# Nanobody design review: an HTH iclR-type domain-containing protein

The target is an HTH iclR-type domain-containing protein from Candidatus Bathyarchaeota archaeon.

Target sequence: MERSEELERVDRFLEYLAVDRGWHTLEECAGVLGVGLDTAREVVRLLASVGFVDYDEGRGVVRISPDLAGFIVESP

Starting nanobody, numbered sequentially along the chain: QVQLVESGGGPVEAGGSLRLSCAASGRTSDIFMFAWFRQAPGKEREFLSVLLWSSGIPSIADSVKGRFTMSRDPAKITVYLQMNGLKPEDTAVYYCAALNDLLVSGEKIEDRMDDWGQGTQVTVSS

Modelled complex:
Amino acid sequence: MERSEELERVDRFLEYLAVDRGWHTLEECAGVLGVGLDTAREVVRLLASVGFVDYDEGRGVVRISPDLAGFIVESP
Amino acid sequence: QVQLVESGGGPVEAGGSLRLSCAASGRTSDIFMFAWFRQAPGKEREFLSVLLWSSGIPSIADSVKGRFTMSRDPAKITVYLQMNGLKPEDTAVYYCAALNDLLVSGEKIEDRMDDWGQGTQVTVSS
């Protein structure tokens, strides 16, 4: 997979979460990212570790960070 | 391979401000994120902030939120760390890092970075 396609998938994923700010299952996230569940988990863990998303591993759900949601929608 | 060069460090009095720069060169088209870290003597490396290169969206660690901000100049392929309200405990070597492989596993964010700068010293006097 080309590097530019990976970058577009993550940007699209964050926009997806910013539009619907509730919790999303990891399976749903994997579908949006276009990857398998294990890969989605690692991407989500990365994004959570740096504060872009909240990831509740026990429930298997992800949402956009509340601090970030307004920034994504309002900023260019 | 990406080369990262930090600048803007130096001595500063408590309460002061500094802006660090990190200029990237080489194979920069694949960079996903830039990050800032710091390491004080005898301490573990501390994550400070990241910036998504494609959008310019930053995330700042809670420990420095409100005092530090991160930004970019896409024309210069450069990121900045604006540090305000500096305290003696901010004394450290500050490192720029870049991540270009999202799929590399690791427990710590620092272990997932692909390229590192050499660091720039910030010394905050009381």

Nothing here was measured: all structures and binding effects are a model's predictions.

## 1. Binder positions 52 and 100

L52->I + N100->H leaves predicted binding about the same. Isoleucine still rests against target F52, and histidine keeps the hydrogen bond to target R3, plausibly because it comes from the binder's backbone. Binder D30 adds a salt bridge to R3, but the starting sequence remains the working design.

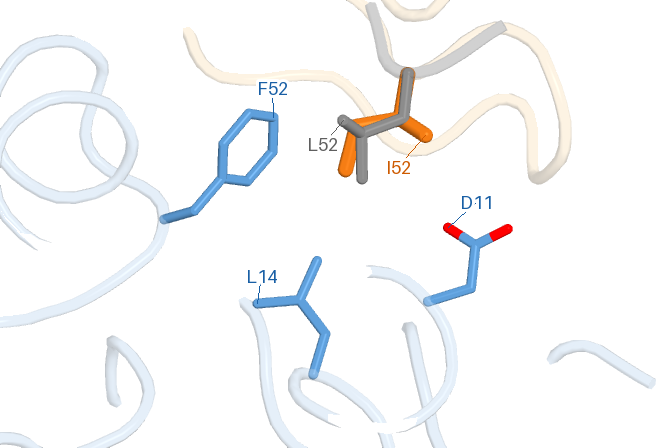
L52->I near target D11, L14 and F52, with the old side chain gray, the new one orange and target residues blue. Only one of the repeated predictions is pictured each time, with dashes for its possible hydrogen bonds; the description keeps to bonds found in a majority of the models.

## 2. Binder positions 52, 102 and 112

L52->I + L102->P + R112->Y comes out behind in the prediction. I52 and Y112 preserve contacts with target F52 and L46, respectively. Proline keeps a faint touch on L46 but loses those on target E6 and V10, while binder P58 leaves target F71. These losses may add up.

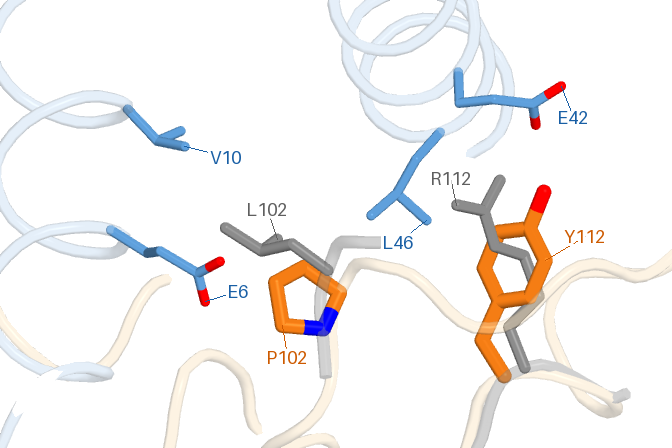
L102->P + R112->Y with target E6, V10, E42 and L46.

## 3. Binder positions 99 and 112

L99->I + R112->S is predicted to bind more weakly. Both original CDR3 side chains cover target L46; isoleucine still does, but short serine hardly reaches it. Binder M33 also loses target F52, so reduced hydrophobic burial is a likely cause.

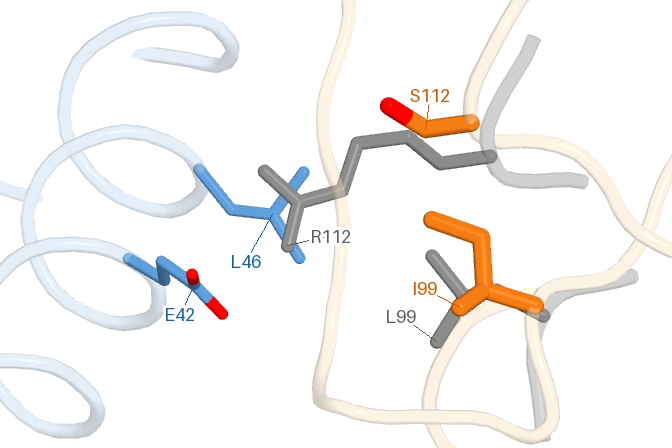
L99->I + R112->S beside target E42 and L46.

## 4. Binder positions 52, 56 and 99

L52->H + G56->N + L99->P falls far behind in the prediction, with no reliable binding pose. The leucines had covered target F52 and L46, and the glycine grazed target F71. Added polarity in CDR2 or a proline-constrained CDR3 could be responsible.

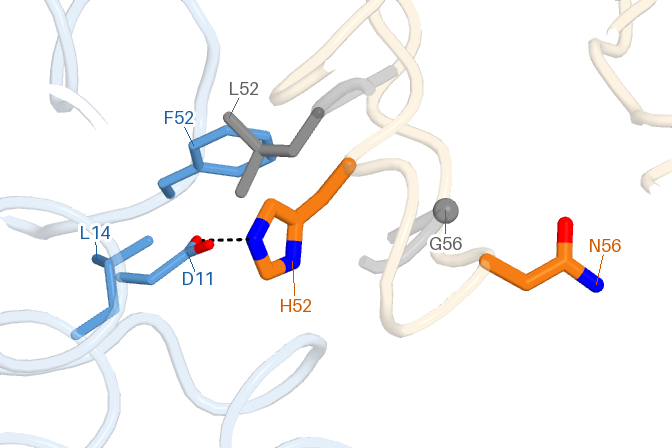
L52->H + G56->N near target D11, L14 and F52.

## 5. Binder positions 33, 59 and 103

M33->Y + S59->K + L103->N is predicted to bind far more weakly, and the model cannot place it confidently. M33 and S59 had flanked target F52, with S59 hydrogen-bonding to the backbone of target V50; L103 brushed target T39 and V43. Larger residues may not fit beside F52, though no mutation is isolated.

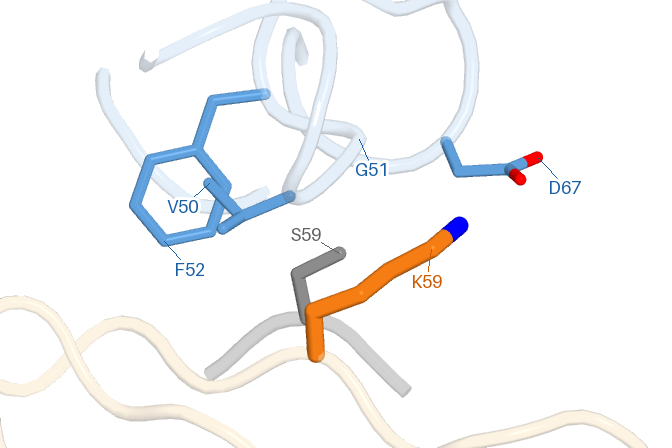
S59->K with target V50, G51, F52 and D67.

## 6. Binder positions 30 and 50

With D30->W + V50->W, predicted binding is much weaker and no dependable pose emerges. D30 had lain against target R3, and the binder's V50 against target V50 and F52. A tryptophan may overfill that hydrophobic site.

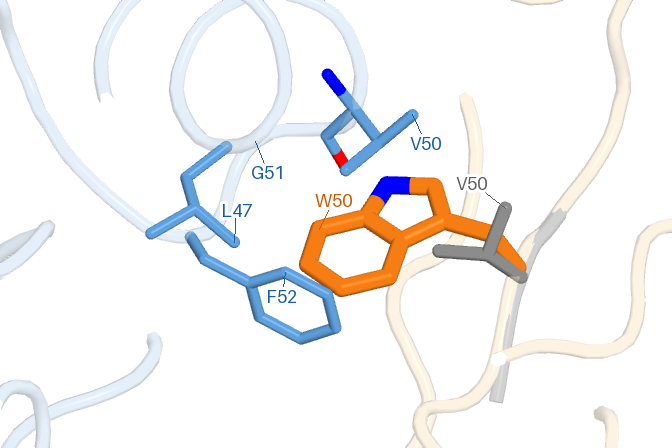
V50->W laid onto the earlier design's pose, among target L47, V50, G51 and F52.

## 7. Binder positions 57, 58 and 104

I57->L + P58->T + V104->K comes out ahead in the prediction. L57 keeps isoleucine's contacts with target F52, F71 and I72 and adds target L68. T58 gives up proline's contact with F71 and only skims F52 and L68, while binder D30 leaves target R3. Position 104 has no persistent contact either way.

Leucine's shape may suit this hydrophobic patch better, although the credit cannot be divided. All three mutations enter the working design.

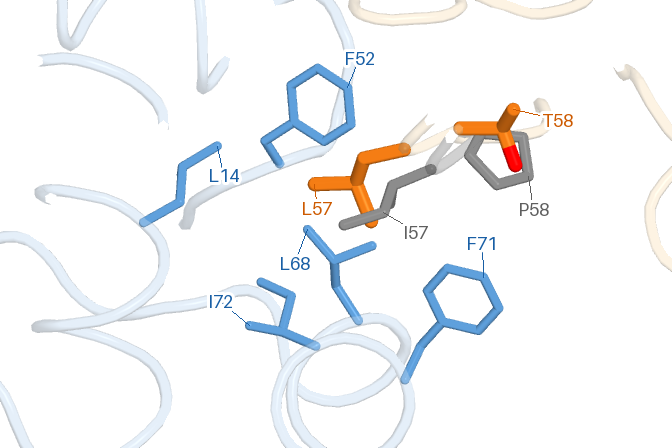
I57->L + P58->T with target F52, L68, F71 and I72.

## 8. Binder positions 109 and 113

I109->V + M113->F is predicted to bind more tightly. I109 had covered target V50; the smaller valine sits against target S49 instead. F113 takes over V50, where methionine made no lasting contact, and binder D30 returns to target R3. The ring may cover the hydrophobic valine better, with V109 making room. Both mutations are carried forward.

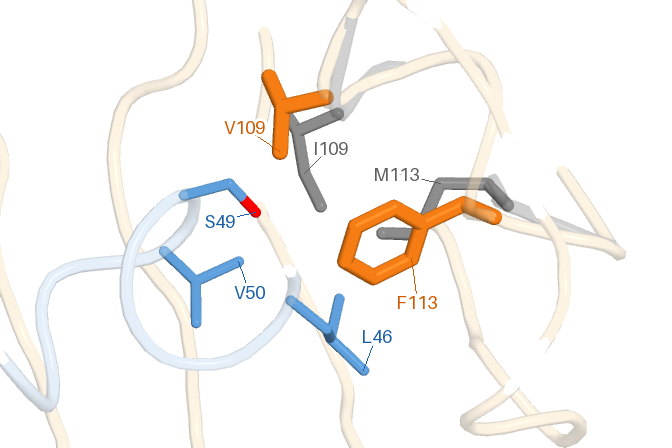
I109->V + M113->F beside target L46, S49 and V50.

## 9. Binder positions 31, 33 and 112

The prediction puts I31->L + M33->L + R112->Y behind the working design. Flexible M33 nestles against target L46, V50 and F52, which branched leucine only grazes. That may outweigh the contacts gained by Y112 with target S49 and binder L102 with target E6. Position 31 stays at the fringe of target L7.

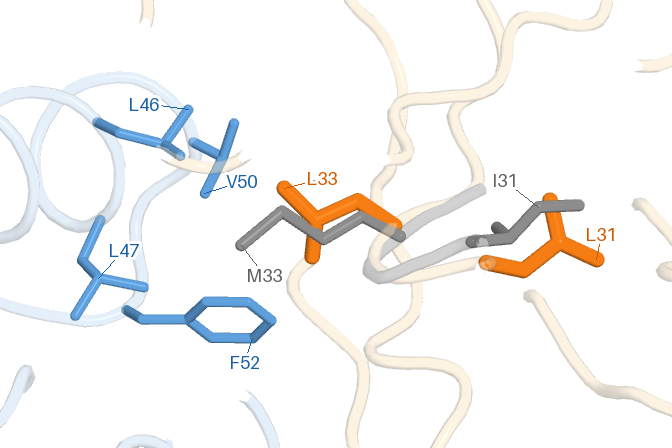
I31->L + M33->L with target L46, L47, V50 and F52.

## 10. Binder positions 31 and 52

I31->L + L52->I gives weaker predicted binding. L52 now spans target V10 and F52, whereas isoleucine reaches only F52. Position 31 still just brushes target L7, and binder L102 gains target E6. Either the lost V10 contact or a change in CDR1 shape could contribute.

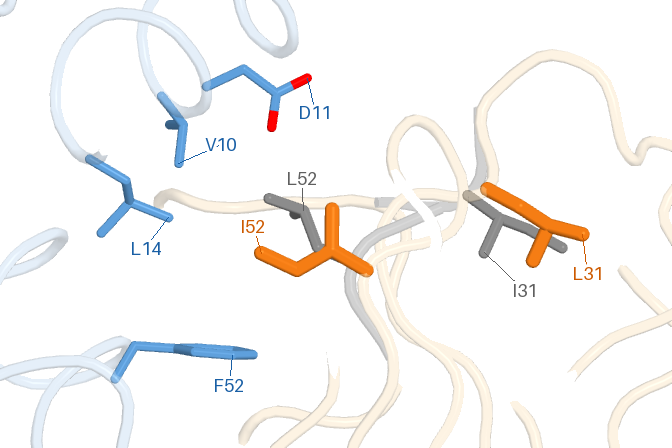
I31->L + L52->I near target V10, D11, L14 and F52.

## 11. Binder positions 31 and 102

I31->L + L102->P also comes out behind in the prediction. Proline trades leucine's firm contact with target L46 for light touches on target E6, V43 and L46. All three variants carrying L31 fall behind, which casts suspicion on it, although its unchanged contact with target L7 offers no explanation.

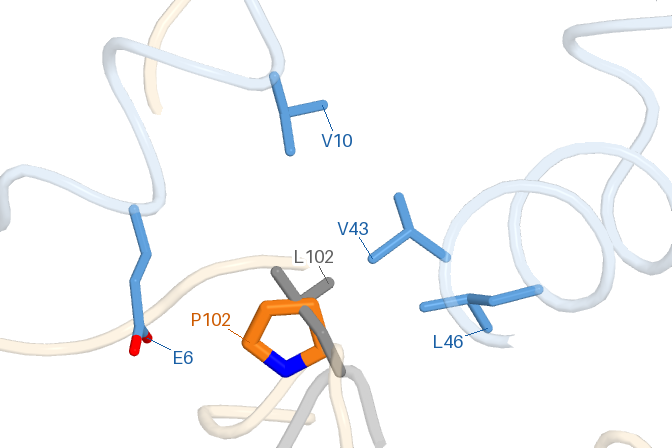
L102->P among target E6, V10, V43 and L46.

## 12. Binder positions 52 and 112

L52->I + R112->Y is level with the working design in the prediction and is not adopted. I52 again misses target V10, and tyrosine replaces arginine against target L46. Binder D30 and L103 lose target R3 and T39, respectively. None of these lost contacts appears essential, so V10 alone is unlikely to explain variant 10.

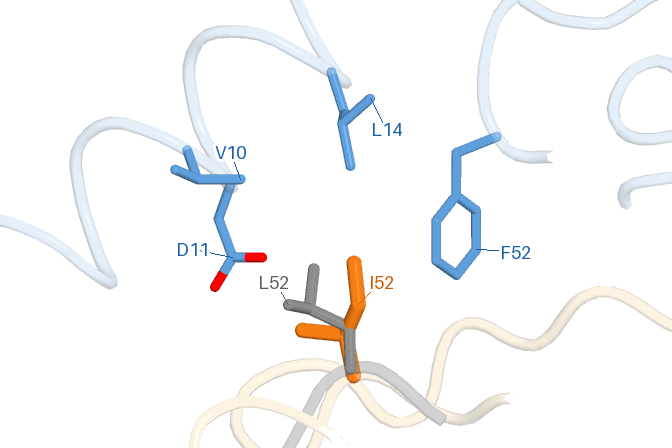
L52->I with target V10, D11, L14 and F52.

## 13. Binder positions 102, 106 and 112

Predicted binding hardly changes with L102->P + G106->A + R112->Y, so the working design stands. P102 shifts from target L46 to L7, Y112 covers target L46 and S49, and position 106 still makes no regular contact. The R3 and T39 contacts lapse as in variant 12. Proline seems tolerable here, perhaps because it finds another hydrophobic partner.

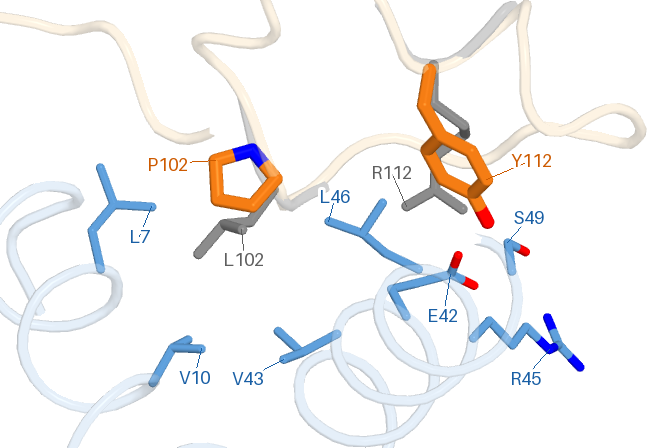
L102->P + R112->Y with target L7, V10, L46 and S49.

## 14. Binder positions 57, 58 and 109

L57->I + T58->P + V109->I, which restores three starting residues, is predicted to bind more weakly. I57 holds target F71 and I72 but loses F52, P58 returns to F71, and I109 moves from target S49 to V50. Binder K104 and F113 remain, so those two do not account for the whole predicted gain.

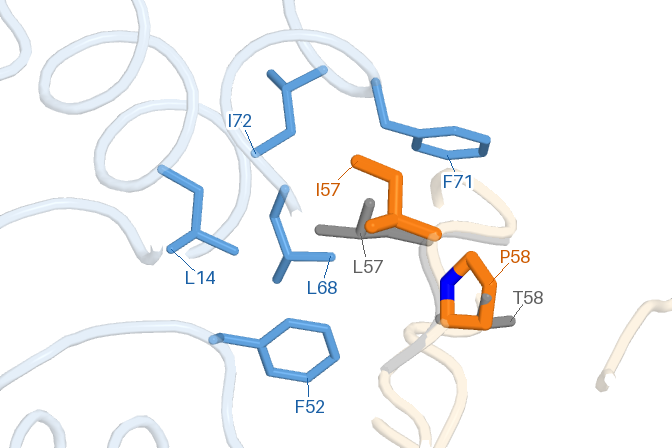
L57->I + T58->P beside target F52, L68, F71 and I72.

## 15. Binder positions 54, 100 and 112

S54->E + N100->D + R112->Y trails in the prediction. E54 stays against target L7 but loses serine's hydrogen bond to target D11, an acid that glutamate would tend to repel. That is a plausible cause, since D100 keeps the backbone bond to target R3 and Y112 covers target L46 and S49. Binder L103 also leaves target T39.

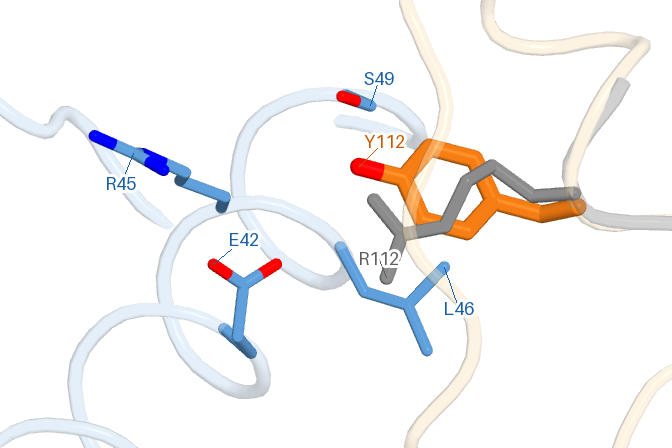
R112->Y near target E42, R45, L46 and S49.

## 16. Binder positions 32 and 59

F32->R + S59->W comes out far behind in the prediction. F32 had lain across target R3, E6 and L7. Arginine still contacts R3 and L7, forms a salt bridge with E6 and hydrogen-bonds to the R3 backbone, but brings positive charge close to R3.

W59 presses against target V50, G51 and F52, yet loses serine's hydrogen bonds to the V50 and G51 backbone. Repulsion and unsatisfied backbone groups may both contribute.

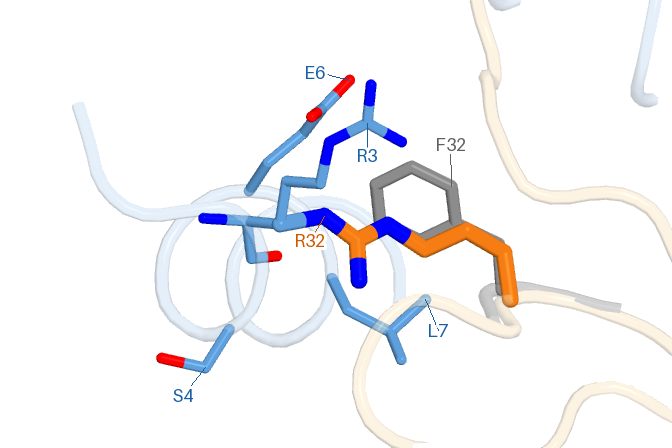
F32->R with target R3, S4, E6 and L7.

## 17. Binder positions 52, 103 and 112

L52->I + L103->G + R112->Y is predicted to bind more weakly. I52 and Y112 make the same contacts as in variant 12, which was level, so L103->G is the likely cause. Leucine's contact with target T39 gives way to faint ones with target E42 and V43, and binder M33 loses target V50. Because variant 12 also lacked T39, a floppier CDR3 may matter more than that contact.

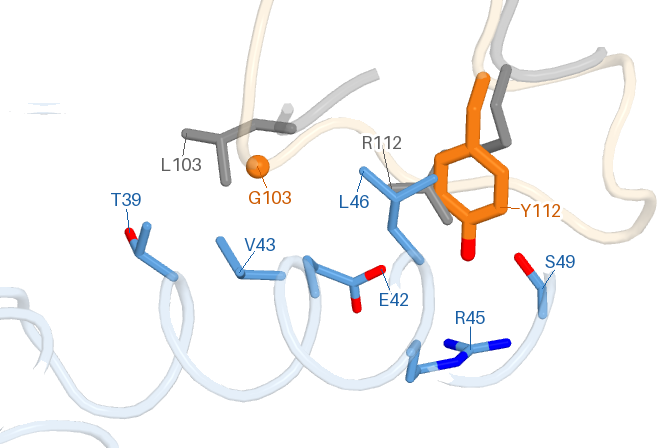
L103->G + R112->Y with target T39, E42, V43 and L46.

## 18. Binder positions 54 and 102

For S54->D + L102->Y, the model predicts much weaker binding and finds no trustworthy pose. Aspartate replaces the serine that bonded to target D11, again pairing two acids, and tyrosine may be too bulky for leucine's place against target L46. Either could disrupt the interface.

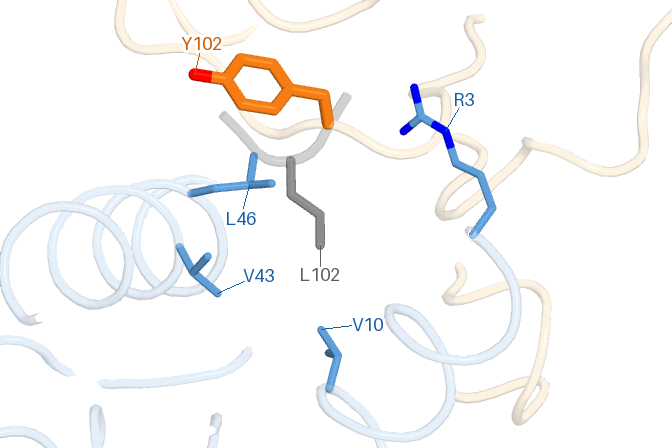
L102->Y laid onto the earlier design's pose, near target R3, V10, V43 and L46.

## What the predictions favor

The best design is variant 8, carrying I57->L + P58->T + V104->K + I109->V + M113->F. It is predicted to bind far more tightly than the start, with moderate confidence in the modelled interface.

Final sequence: QVQLVESGGGPVEAGGSLRLSCAASGRTSDIFMFAWFRQAPGKEREFLSVLLWSSGLTSIADSVKGRFTMSRDPAKITVYLQMNGLKPEDTAVYYCAALNDLLKSGEKVEDRFDDWGQGTQVTVSS

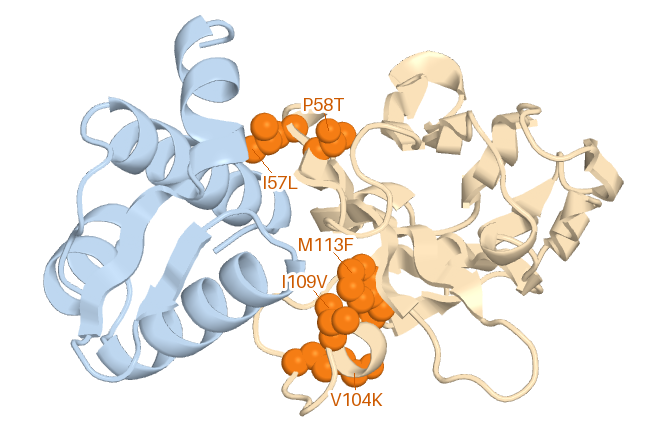
The whole final complex, with the target pale blue, the binder pale orange and side chains differing from the start as orange spheres.

The predictions favor close hydrophobic coverage of target L46, V50 and F52. Binder M33 reaches all three, supported by aliphatic residues at binder positions 50, 52, 99 and 102. Both gains come from grouped mutations: L57 with T58 and K104, placing leucine against target F52, F71 and I72; and V109 with F113, placing an aromatic ring on target V50.

Around this core, they favor small hydroxyl side chains at binder positions 54 and 59, bonding to target D11 and the V50 and G51 backbone, and an uncharged ring at binder 32. Binder K65 pairs with target D67 but is untested. Binder 112 accepts a long or aromatic side chain against target L46.

Glycine at binder 103 is the most directly supported change to avoid. Evidence from combined mutations also argues against acids at binder 54, arginine at 32, leucine at 31 or 33, and large side chains at 50 or 59.